# Side-chain preferences of a minibinder against a bacterial fatty acid metabolism regulator protein

The binder covers a mostly helical surface of the bacterial fatty acid metabolism regulator protein. Segments from the beginning, middle and end of the target chain meet there, forming a hydrophobic patch bordered by polar and charged side chains. The binder has 68 residues and lays two helices against this surface.

Target sequence: MDRSYILKAQSPAALAEEYIVRSIWDNKFPAGTDLPAERELADRIGVTRTTLREVLQRLARDGWLHIQHGKPTRVNDVWETAGPNIISTIIKLDKSYLPVIIANVVSLRTRMAESYIPEAVKLNPEECVQYFAQLDSLQDSAEAFAKFDYTLFRQFTFSANKPVYALILNSFKGMYHQVASIFFADPVCRQLTLAFYRELLKACVEKDAEKAANAMAQNRQSSSEIWGKLLQSIPENFGELK

Starting binder sequence: PRIPLIRFFARMYRKFRREYRRVERLYEATTDGLRAEEVKAALRRLKNRMKMNKLAVRSAEQEELESQ

This is the structural model for those sequences.
């Protein structure tokens, strides 16, 4: 009933972006069709043409739209054209996607690491040892573990000579921290992860890539069982914490 | 280890399918043009939720097979 709080919370650009994205999502602007002309759309939303162009360029960069010189802007099917950069927007549009998104992101991260961490240990074991320098001072909290875990997994990509994998992890940084914080909220999960870190460090010290691979596989198995339970109780305010 | 995930996503799929059918019957009875557009948007959202959870079931089933 009261819409005044929405007006207080949004800039003109944020309003235009939300309107367009919601309209695409709800099929008011169907994929494979053209947006209304810029002048008409700017007038409809109540923003300047300059503001609208800025928003359209941002949405095109993110994969929602296709802009062509001298032609109408076309609406994309984001599942064909966007990358992981739009995941937070999808969650805002429909939070019921969150369990699927978390399950797939955890699977992606874990499967990638099973490939590159043993290779990093094989190629650059002494460098990998250094990534654990702060392990003995790691604070026993969800936030500290989430930060350490992200940094550690990211650092291993470079020791595996796979810098593009680091770019992929960068694109997930915010979600990584939120998802990891759910996992590490449980002190049992922090203890299991410490044991995993120690086994992985031992593999690095011993220059034993097979031991690293075994540690990764064991960690995946244990984590998968825990995630099966956690996905049933994801906090409703995930991604919306003040 | 992934049977709880299979069960969870299958339950979500069936939940959204039931809601889709309920809303679909409401749409067939609706003659108001503005309300019809709102109901069509809801049907699209529910269909997309169903599709996503069906894919999640398939993914969890495949991962279970690979781990055996």
């Amino acid at each position: 009933m009261d819409r005044s709080y929405i007006l207080k919370a949004q800039s003109p650009a944020a309003l235009a972006e939300e309107y367009i994205v919601r309209s695409i999502w709800d099929n008011k602007f169907p994929a494979g069709t053209d947006l209304p002309a810029e002048r008409e759309l700017a007038d409809r939303i109540g923003v300047t043409r300059t503001t609208l162009r800025e928003v359209l360029q941002r949405l095109a960069r993110d994969g929602w739209l296709h802009i062509q010189h001298g032609k109408p802007t076309r609406v994309n099917d984001v599942w064909e054209t966007a990358g992981p950069n739009i995941i937070s927007t999808i969650i805002k549009l429909d939070k019921s996607y969150l369990p699927v998104i978390i399950a797939n992101v955890v699977s992606l991260r874990t499967r990638m690491a099973e490939s590159y961490i043993p290779e990093a240990v094989k190629l650059n074991p002494e460098e990998c040892v250094q990534y654990f320098a702060q392990l003995d001072s790691l604070q026993d909290s969800a936030e500290a573990f989430a930060k350490f875990d992200y940094t550690l997994f990211r650092q291993f990509t470079f020791s595996a000579n796979k810098p593009v994998y680091a770019l992929i992890l960068n694109s997930f940084k915010g979600m990584y921290h939120q998802v990891a914080s759910i996992f590490f909220a449980d002190p049992v999960c922090r203890q299991l992860t410490l044991a995993f870190y120690r086994e992985l460090l031992k593999a690095c010290v011993e220059k034993d890539a097979e031991k690293a691979a075994n540690a990764m596989a064991q960690n995946r198995q244990s984590s998968s069982e825990i995630w099966g339970k956690l996905l049933q109780s994801i906090p409703e305010n995930f991604g919306e914490l003040k | 280890p992934r049977i709880p995930l299979i069960r969870f996503f299958a339950r979500m799929y069936r939940k959204f399918r039931r809601e889709y059918r309920r809303v679909e019957r409401l749409y067939e009875a609706t003659t108001d043009g503005l309300r019809a557009e709102e109901v069509k948007a809801a049907l699209r959202r529910l269909k997309n939720r169903m599709k996503m959870n069906k894919l999640a079931v398939r993914s969890a089933e495949q991962e279970e097979l690979e781990s055996q």

All interfaces described here are computer models, and the effects on binding are predicted from them rather than measured. Each candidate makes one or two substitutions in the current lead, meaning the best binder so far, and is compared with it. The starting design is the first lead.

## The hydrophobic patch and its borders

F9Q replaces a phenylalanine in binder helix 1 that rests against target Pro99, Val100, Ala103 and Leu231. Modelled in complex with the target, the variant is seemingly a much weaker binder. Gln9 cannot be placed reliably, but a polar amide is probably a poor match for such nonpolar surroundings.

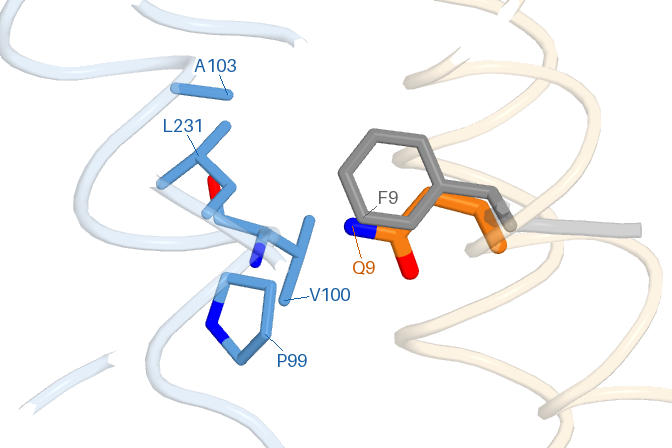
F9Q is shown with the old side chain in gray, the new one in orange, and target Pro99, Val100, Ala103 and Leu231 in blue. The close-ups each come from a single predicted structure, whose polar contacts are dashed; the text follows the consensus of the predictions, so the two can differ.

F8P+A41Y changes binder Phe8, which lies on target Pro99 and Gln232, and binder Ala41, which grazes target Asp26 from helix 2. By prediction, the pair is a large loss for binding. No dependable pose emerges. Proline may distort helix 1 and tyrosine may crowd the interface, but their effects cannot be separated.

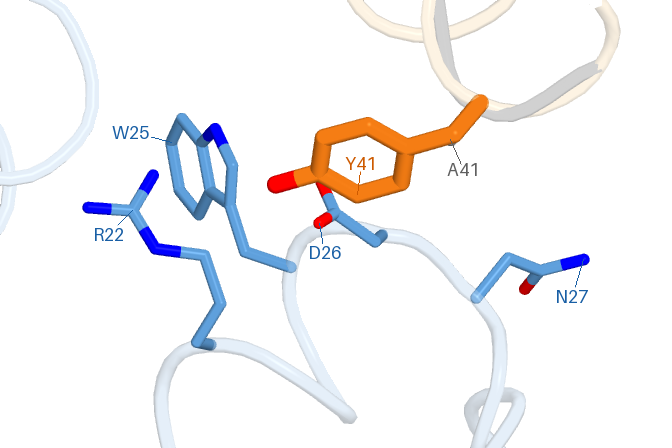
A41Y is overlaid on the earlier design's pose, beside target Arg22, Trp25, Asp26 and Asn27.

R49N removes a helix 2 arginine that forms a salt bridge with target Asp94 and both touches and hydrogen-bonds to target Ser96. Carrying it, the binder is predicted to interact far more weakly than the current lead. The new geometry is uncertain, though asparagine is neutral and probably too short to serve both partners.

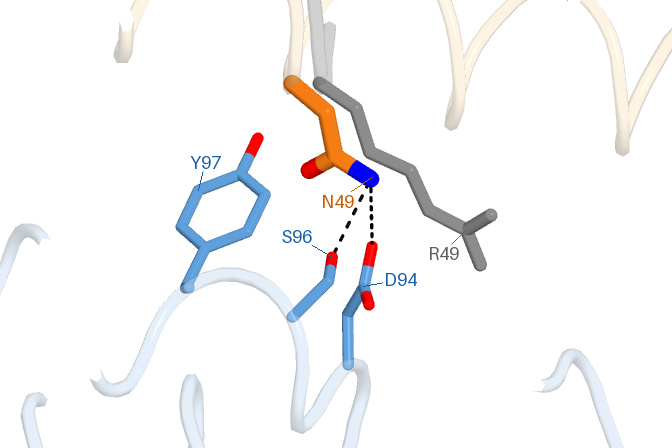
R49N is shown with target Asp94, Ser96 and Tyr97.

N48F alters a helix 2 asparagine that only brushes target Tyr97. The modelled variant appears to be a weaker binder. Phe48 has no reliable placement, so the contacts do not explain the result.

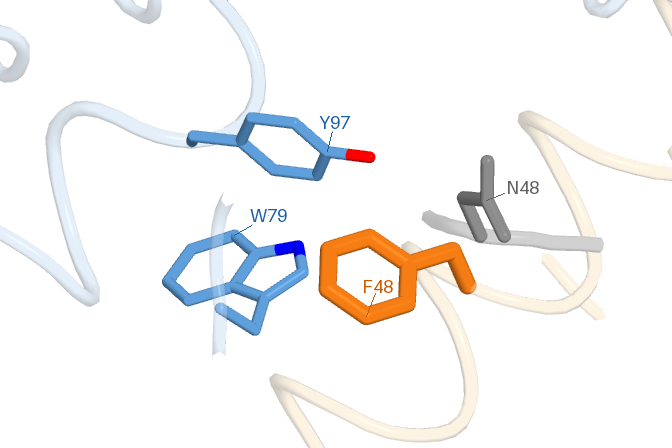
N48F is shown near target Trp79 and Tyr97.

## The ends of the interface

P4H+E63T replaces binder Pro4, in marginal contact with target Gly228, and binder Glu63, hydrogen-bonded to target Ser107. As computed, the pair is a loss for binding. The pose is unresolved; threonine may fall short of the serine, although the bulkier histidine could equally be responsible.

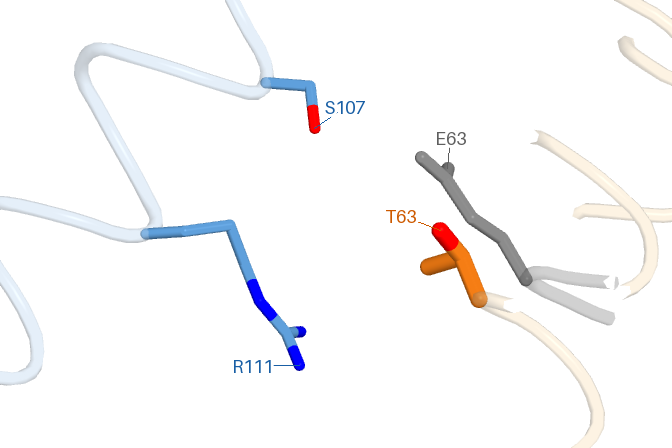
E63T is shown with target Ser107 and Arg111.

P1S+L5Q changes binder Pro1, which sits against target Glu225, and binder Leu5, which covers target Gly228. With both substitutions, the predicted interaction is far stronger, and this candidate becomes the current lead. The backbone of binder Ser1 hydrogen-bonds to target Ser224, while binder Gln5 bonds to that serine's backbone and contacts target Leu231. Binder Pro4 also settles onto target Gly228, and binder Arg11 gains a hydrogen bond to target Gln232. The new polar links plausibly seat the start of helix 1 more firmly, though neither substitution can be credited alone.

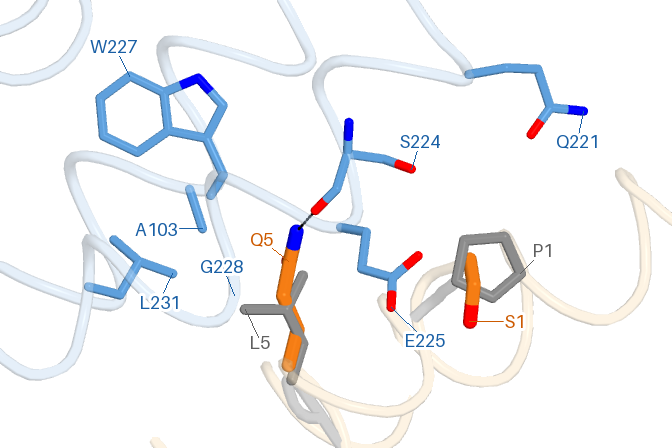
P1S and L5Q are shown with target residues including Ser224, Glu225, Gly228 and Leu231.

R45N replaces a helix 2 arginine that is salt-bridged to target Asp26. In the modelled complex, the variant seems a much weaker binder than the new lead. Its pose is uncertain, but loss of the charge pair is a likely cause.

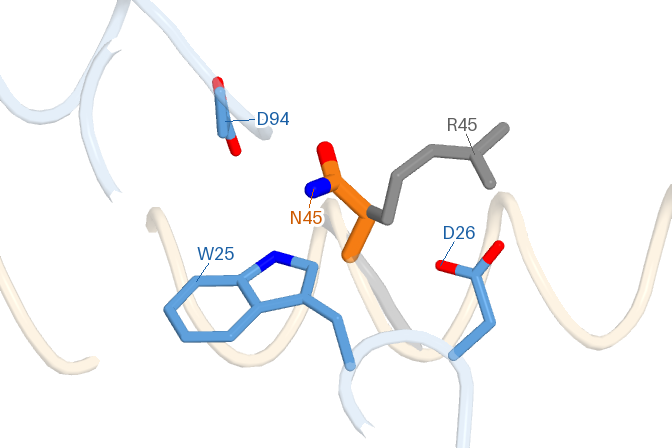
R45N is overlaid on the earlier design's pose, with target Trp25, Asp26 and Asp94.

A41L+E63R changes binder Ala41, now resting on target Asp26, and binder Glu63, the hydrogen-bond partner of target Ser107. The predictions make this a large loss for binding. Each new side chain touches the same partner, but the hydrogen bond disappears and binder Arg45 lies near the like-charged target Arg22. Binder Pro4 and Gln5 also lose contact with target Gly228 and Leu231, respectively. Reversing a charge near target Arg111 and Arg220 may be unfavorable, and the larger leucine may shift the binder.

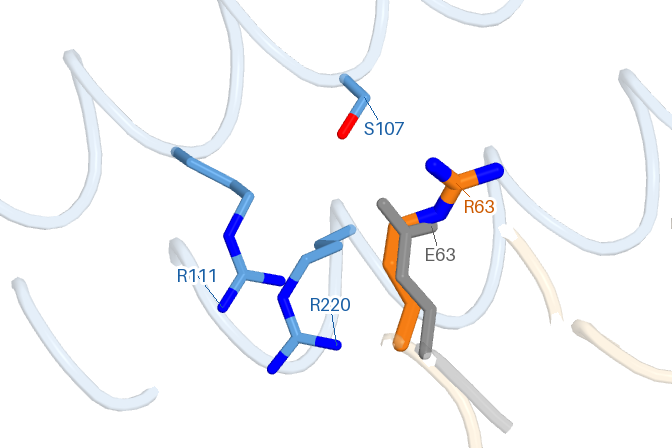
E63R is shown with target Ser107, Arg111 and Arg220.

## The central patch and the rim facing helix 2

F9L exchanges the aromatic ring lying on target Pro99, Val100, Ala103 and Leu231 for a branched aliphatic side chain. Carrying it, the binder is expected to hold the target far more weakly than the current lead does. No trustworthy pose is obtained. Taken with F9Q, this suggests that the patch needs the size or flat shape of phenylalanine as well as its hydrophobicity.

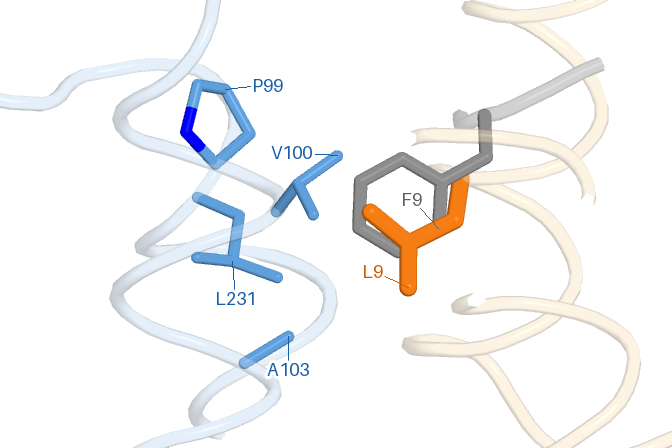
F9L is shown with target Pro99, Val100, Ala103 and Leu231.

R44Y replaces a helix 2 arginine that leans on target Asn27. Modelled with the target, the variant is seemingly a much stronger binder, and it becomes the current lead. Binder Tyr44 spreads across target Trp25, Asp26 and Asn27. A rigid ring probably fits this rim better than a flexible, charged chain.

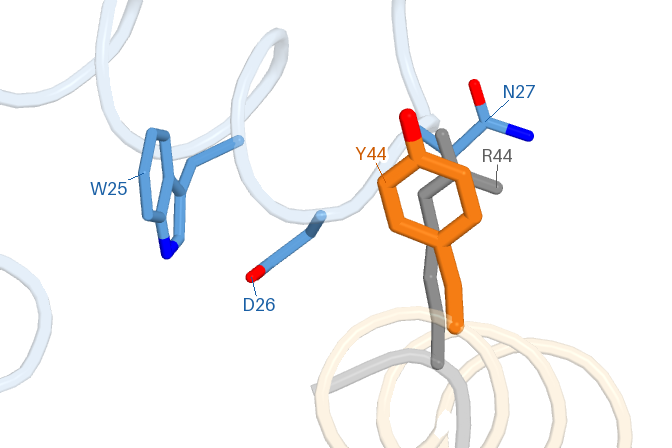
R44Y is shown with target Trp25, Asp26 and Asn27.

E38N removes a helix 2 glutamate that forms a salt bridge with target Lys28. By prediction, it makes little difference to binding, and it is not kept. Binder Asn38 scarcely reaches the lysine, while binder Arg2 gains a hydrogen bond to target Ser224 and binder Arg45 meets target Trp25. These contacts may compensate, or the peripheral salt bridge may simply be worth little.

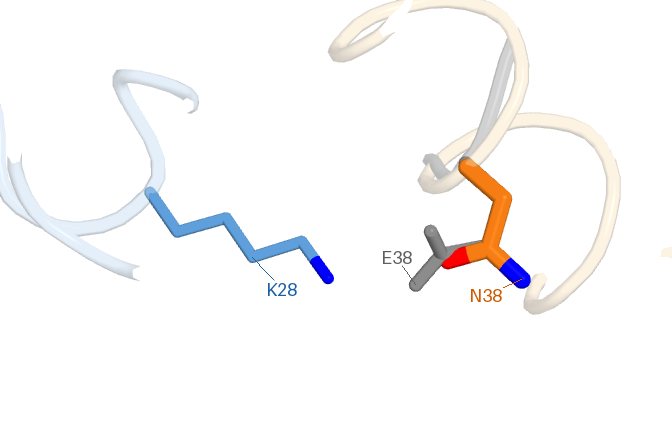
E38N is shown with target Lys28.

R45K+R49E changes binder Arg45, paired with target Asp26, and binder Arg49, which engages target Asp94 and Ser96. The computed interaction is far weaker than that of the current lead. Binder Lys45 preserves its salt bridge, although binder Tyr44 loses target Trp25. Binder Glu49 still hydrogen-bonds to target Ser96 and touches target Tyr97, but brings a negative charge against target Asp94. That repulsion is the likeliest cause, though a cost from the lysine is not excluded.

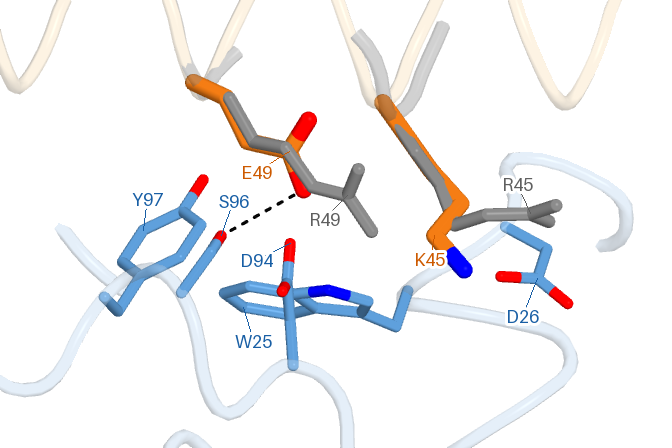
R45K and R49E are shown with target Trp25, Asp26, Asp94, Ser96 and Tyr97.

## The binder's N-terminus and helical faces

S1Y+Y44R replaces binder Ser1, whose backbone bonds to target Ser224, and binder Tyr44, which spans target Trp25, Asp26 and Asn27. The modelled variant appears to be a much weaker binder. Binder Tyr1 retains the backbone bond and adds contact with target Gln221. Binder Arg44 hydrogen-bonds to the backbone of target Asp26 but packs only against target Asn27, and binder Ala41 leaves the aspartate. Given the result for R44Y alone, removing that ring probably explains much of the decline.

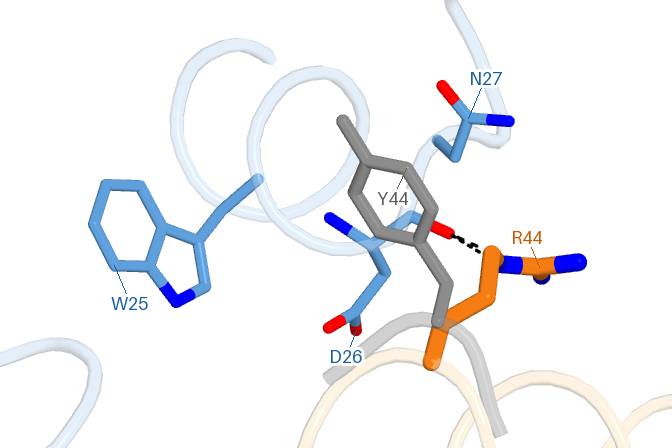
Y44R is shown with target Trp25, Asp26 and Asn27.

R2Y replaces a helix 1 arginine that rests on target Ser224. As computed, it is a gain for binding, and the candidate becomes the current lead. Binder Tyr2 keeps that contact and hydrogen-bonds to target Arg220. Binder Ser1 adds backbone-to-backbone bonds with target Gln221 and Glu225, and binder Gln5 reaches target Trp227. Binder Arg2 lies near target Arg220 in the starting model, so a neutral hydrogen-bond partner plausibly suits this positive site better.

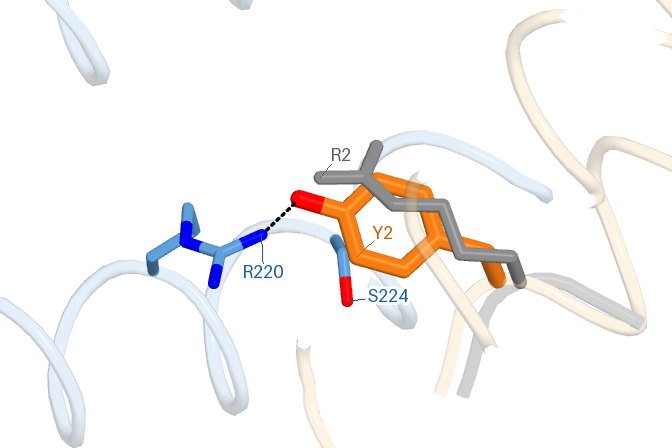
R2Y is shown with target Arg220 and Ser224.

Y44H puts a smaller ring in place of the tyrosine covering target Trp25, Asp26 and Asn27. The predicted interaction roughly matches that of the current lead, which keeps its tyrosine. Binder His44 contacts target Asp26 and Asn27 only, suggesting that a ring over these residues matters more than reaching the tryptophan.

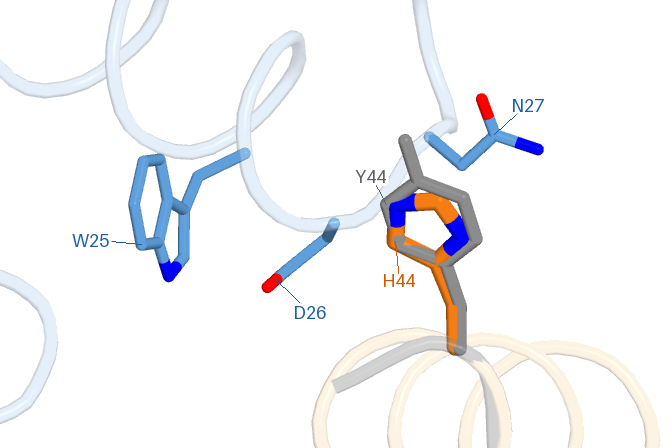
Y44H is shown with target Trp25, Asp26 and Asn27.

R49Y+A56M changes binder Arg49, the partner of target Asp94 and Ser96, and binder Ala56, which sits on target Val100. Modelled in the complex, the variant seems a much weaker binder. Binder Tyr49 trades the salt bridge for a hydrogen bond and lies against target Asp94, Ser96 and Tyr97, while binder Met56 touches target Val100, Ala103 and Asn104. Target Arg220 now hydrogen-bonds to binder Ser67 instead of binder Tyr2, and binder Gln5 and Arg11 lose target Leu231 and Gln232, respectively. The added packing apparently cannot offset the missing charge pair or a disturbance of helix 1, and either substitution may contribute.

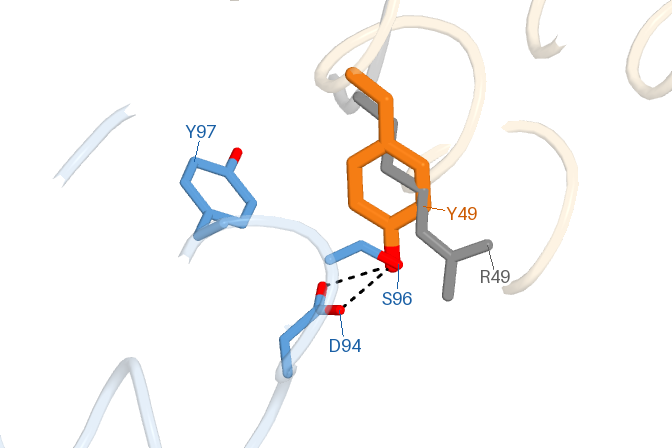
R49Y is shown with target Asp94, Ser96 and Tyr97.

L26E+K40E alters binder Leu26 in helix 1 and Lys40 in helix 2, neither in steady contact with the target. The pair is predicted to be about neutral for binding and is not carried forward. Neither glutamate engages the target, which probably explains the indifference.

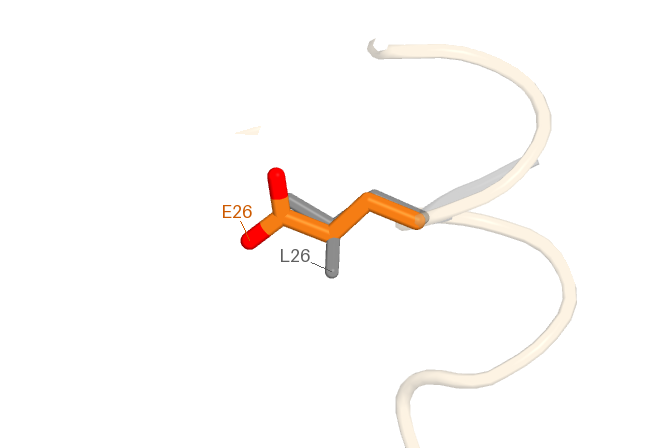
L26E is shown with no target residue close enough to be drawn.

## The interface as a whole

The best design overall carries P1S+R2Y+L5Q+R44Y. Its interface is modelled with confidence, and it is predicted to bind far better than the starting design.

Final binder sequence: SYIPQIRFFARMYRKFRREYRRVERLYEATTDGLRAEEVKAALYRLKNRMKMNKLAVRSAEQEELESQ

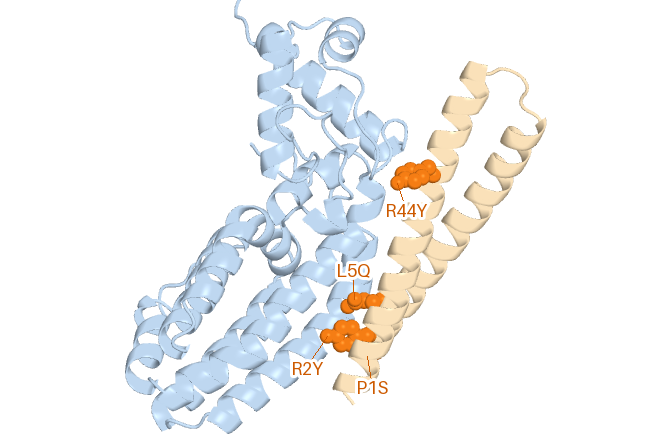
The final complex is shown with the target in pale blue, the binder in pale orange, and side chains that differ from the start as orange spheres.

The predictions favor phenylalanine at binder position 9, on the patch formed by target Pro99, Val100, Ala103 and Leu231, with binder Phe8 alongside. On helix 2, they favor arginines at positions 45 and 49, opposite target Asp26 and Asp94, and a tyrosine or histidine ring at position 44. At the binder's N-terminus, they favor Ser1 and Gln5 together, hydrogen-bonding around target Ser224, and Tyr2 beside target Arg220. Binder Glu63 and Glu66 complement target Arg111, although neither is tested alone.

The predictions argue against a smaller or polar residue at binder position 9, arginine at 44, phenylalanine at 48, and giving up the positive charge at 45 or 49. Paired substitutions also suggest avoiding proline at position 8 and placing like charges opposite each other across the interface.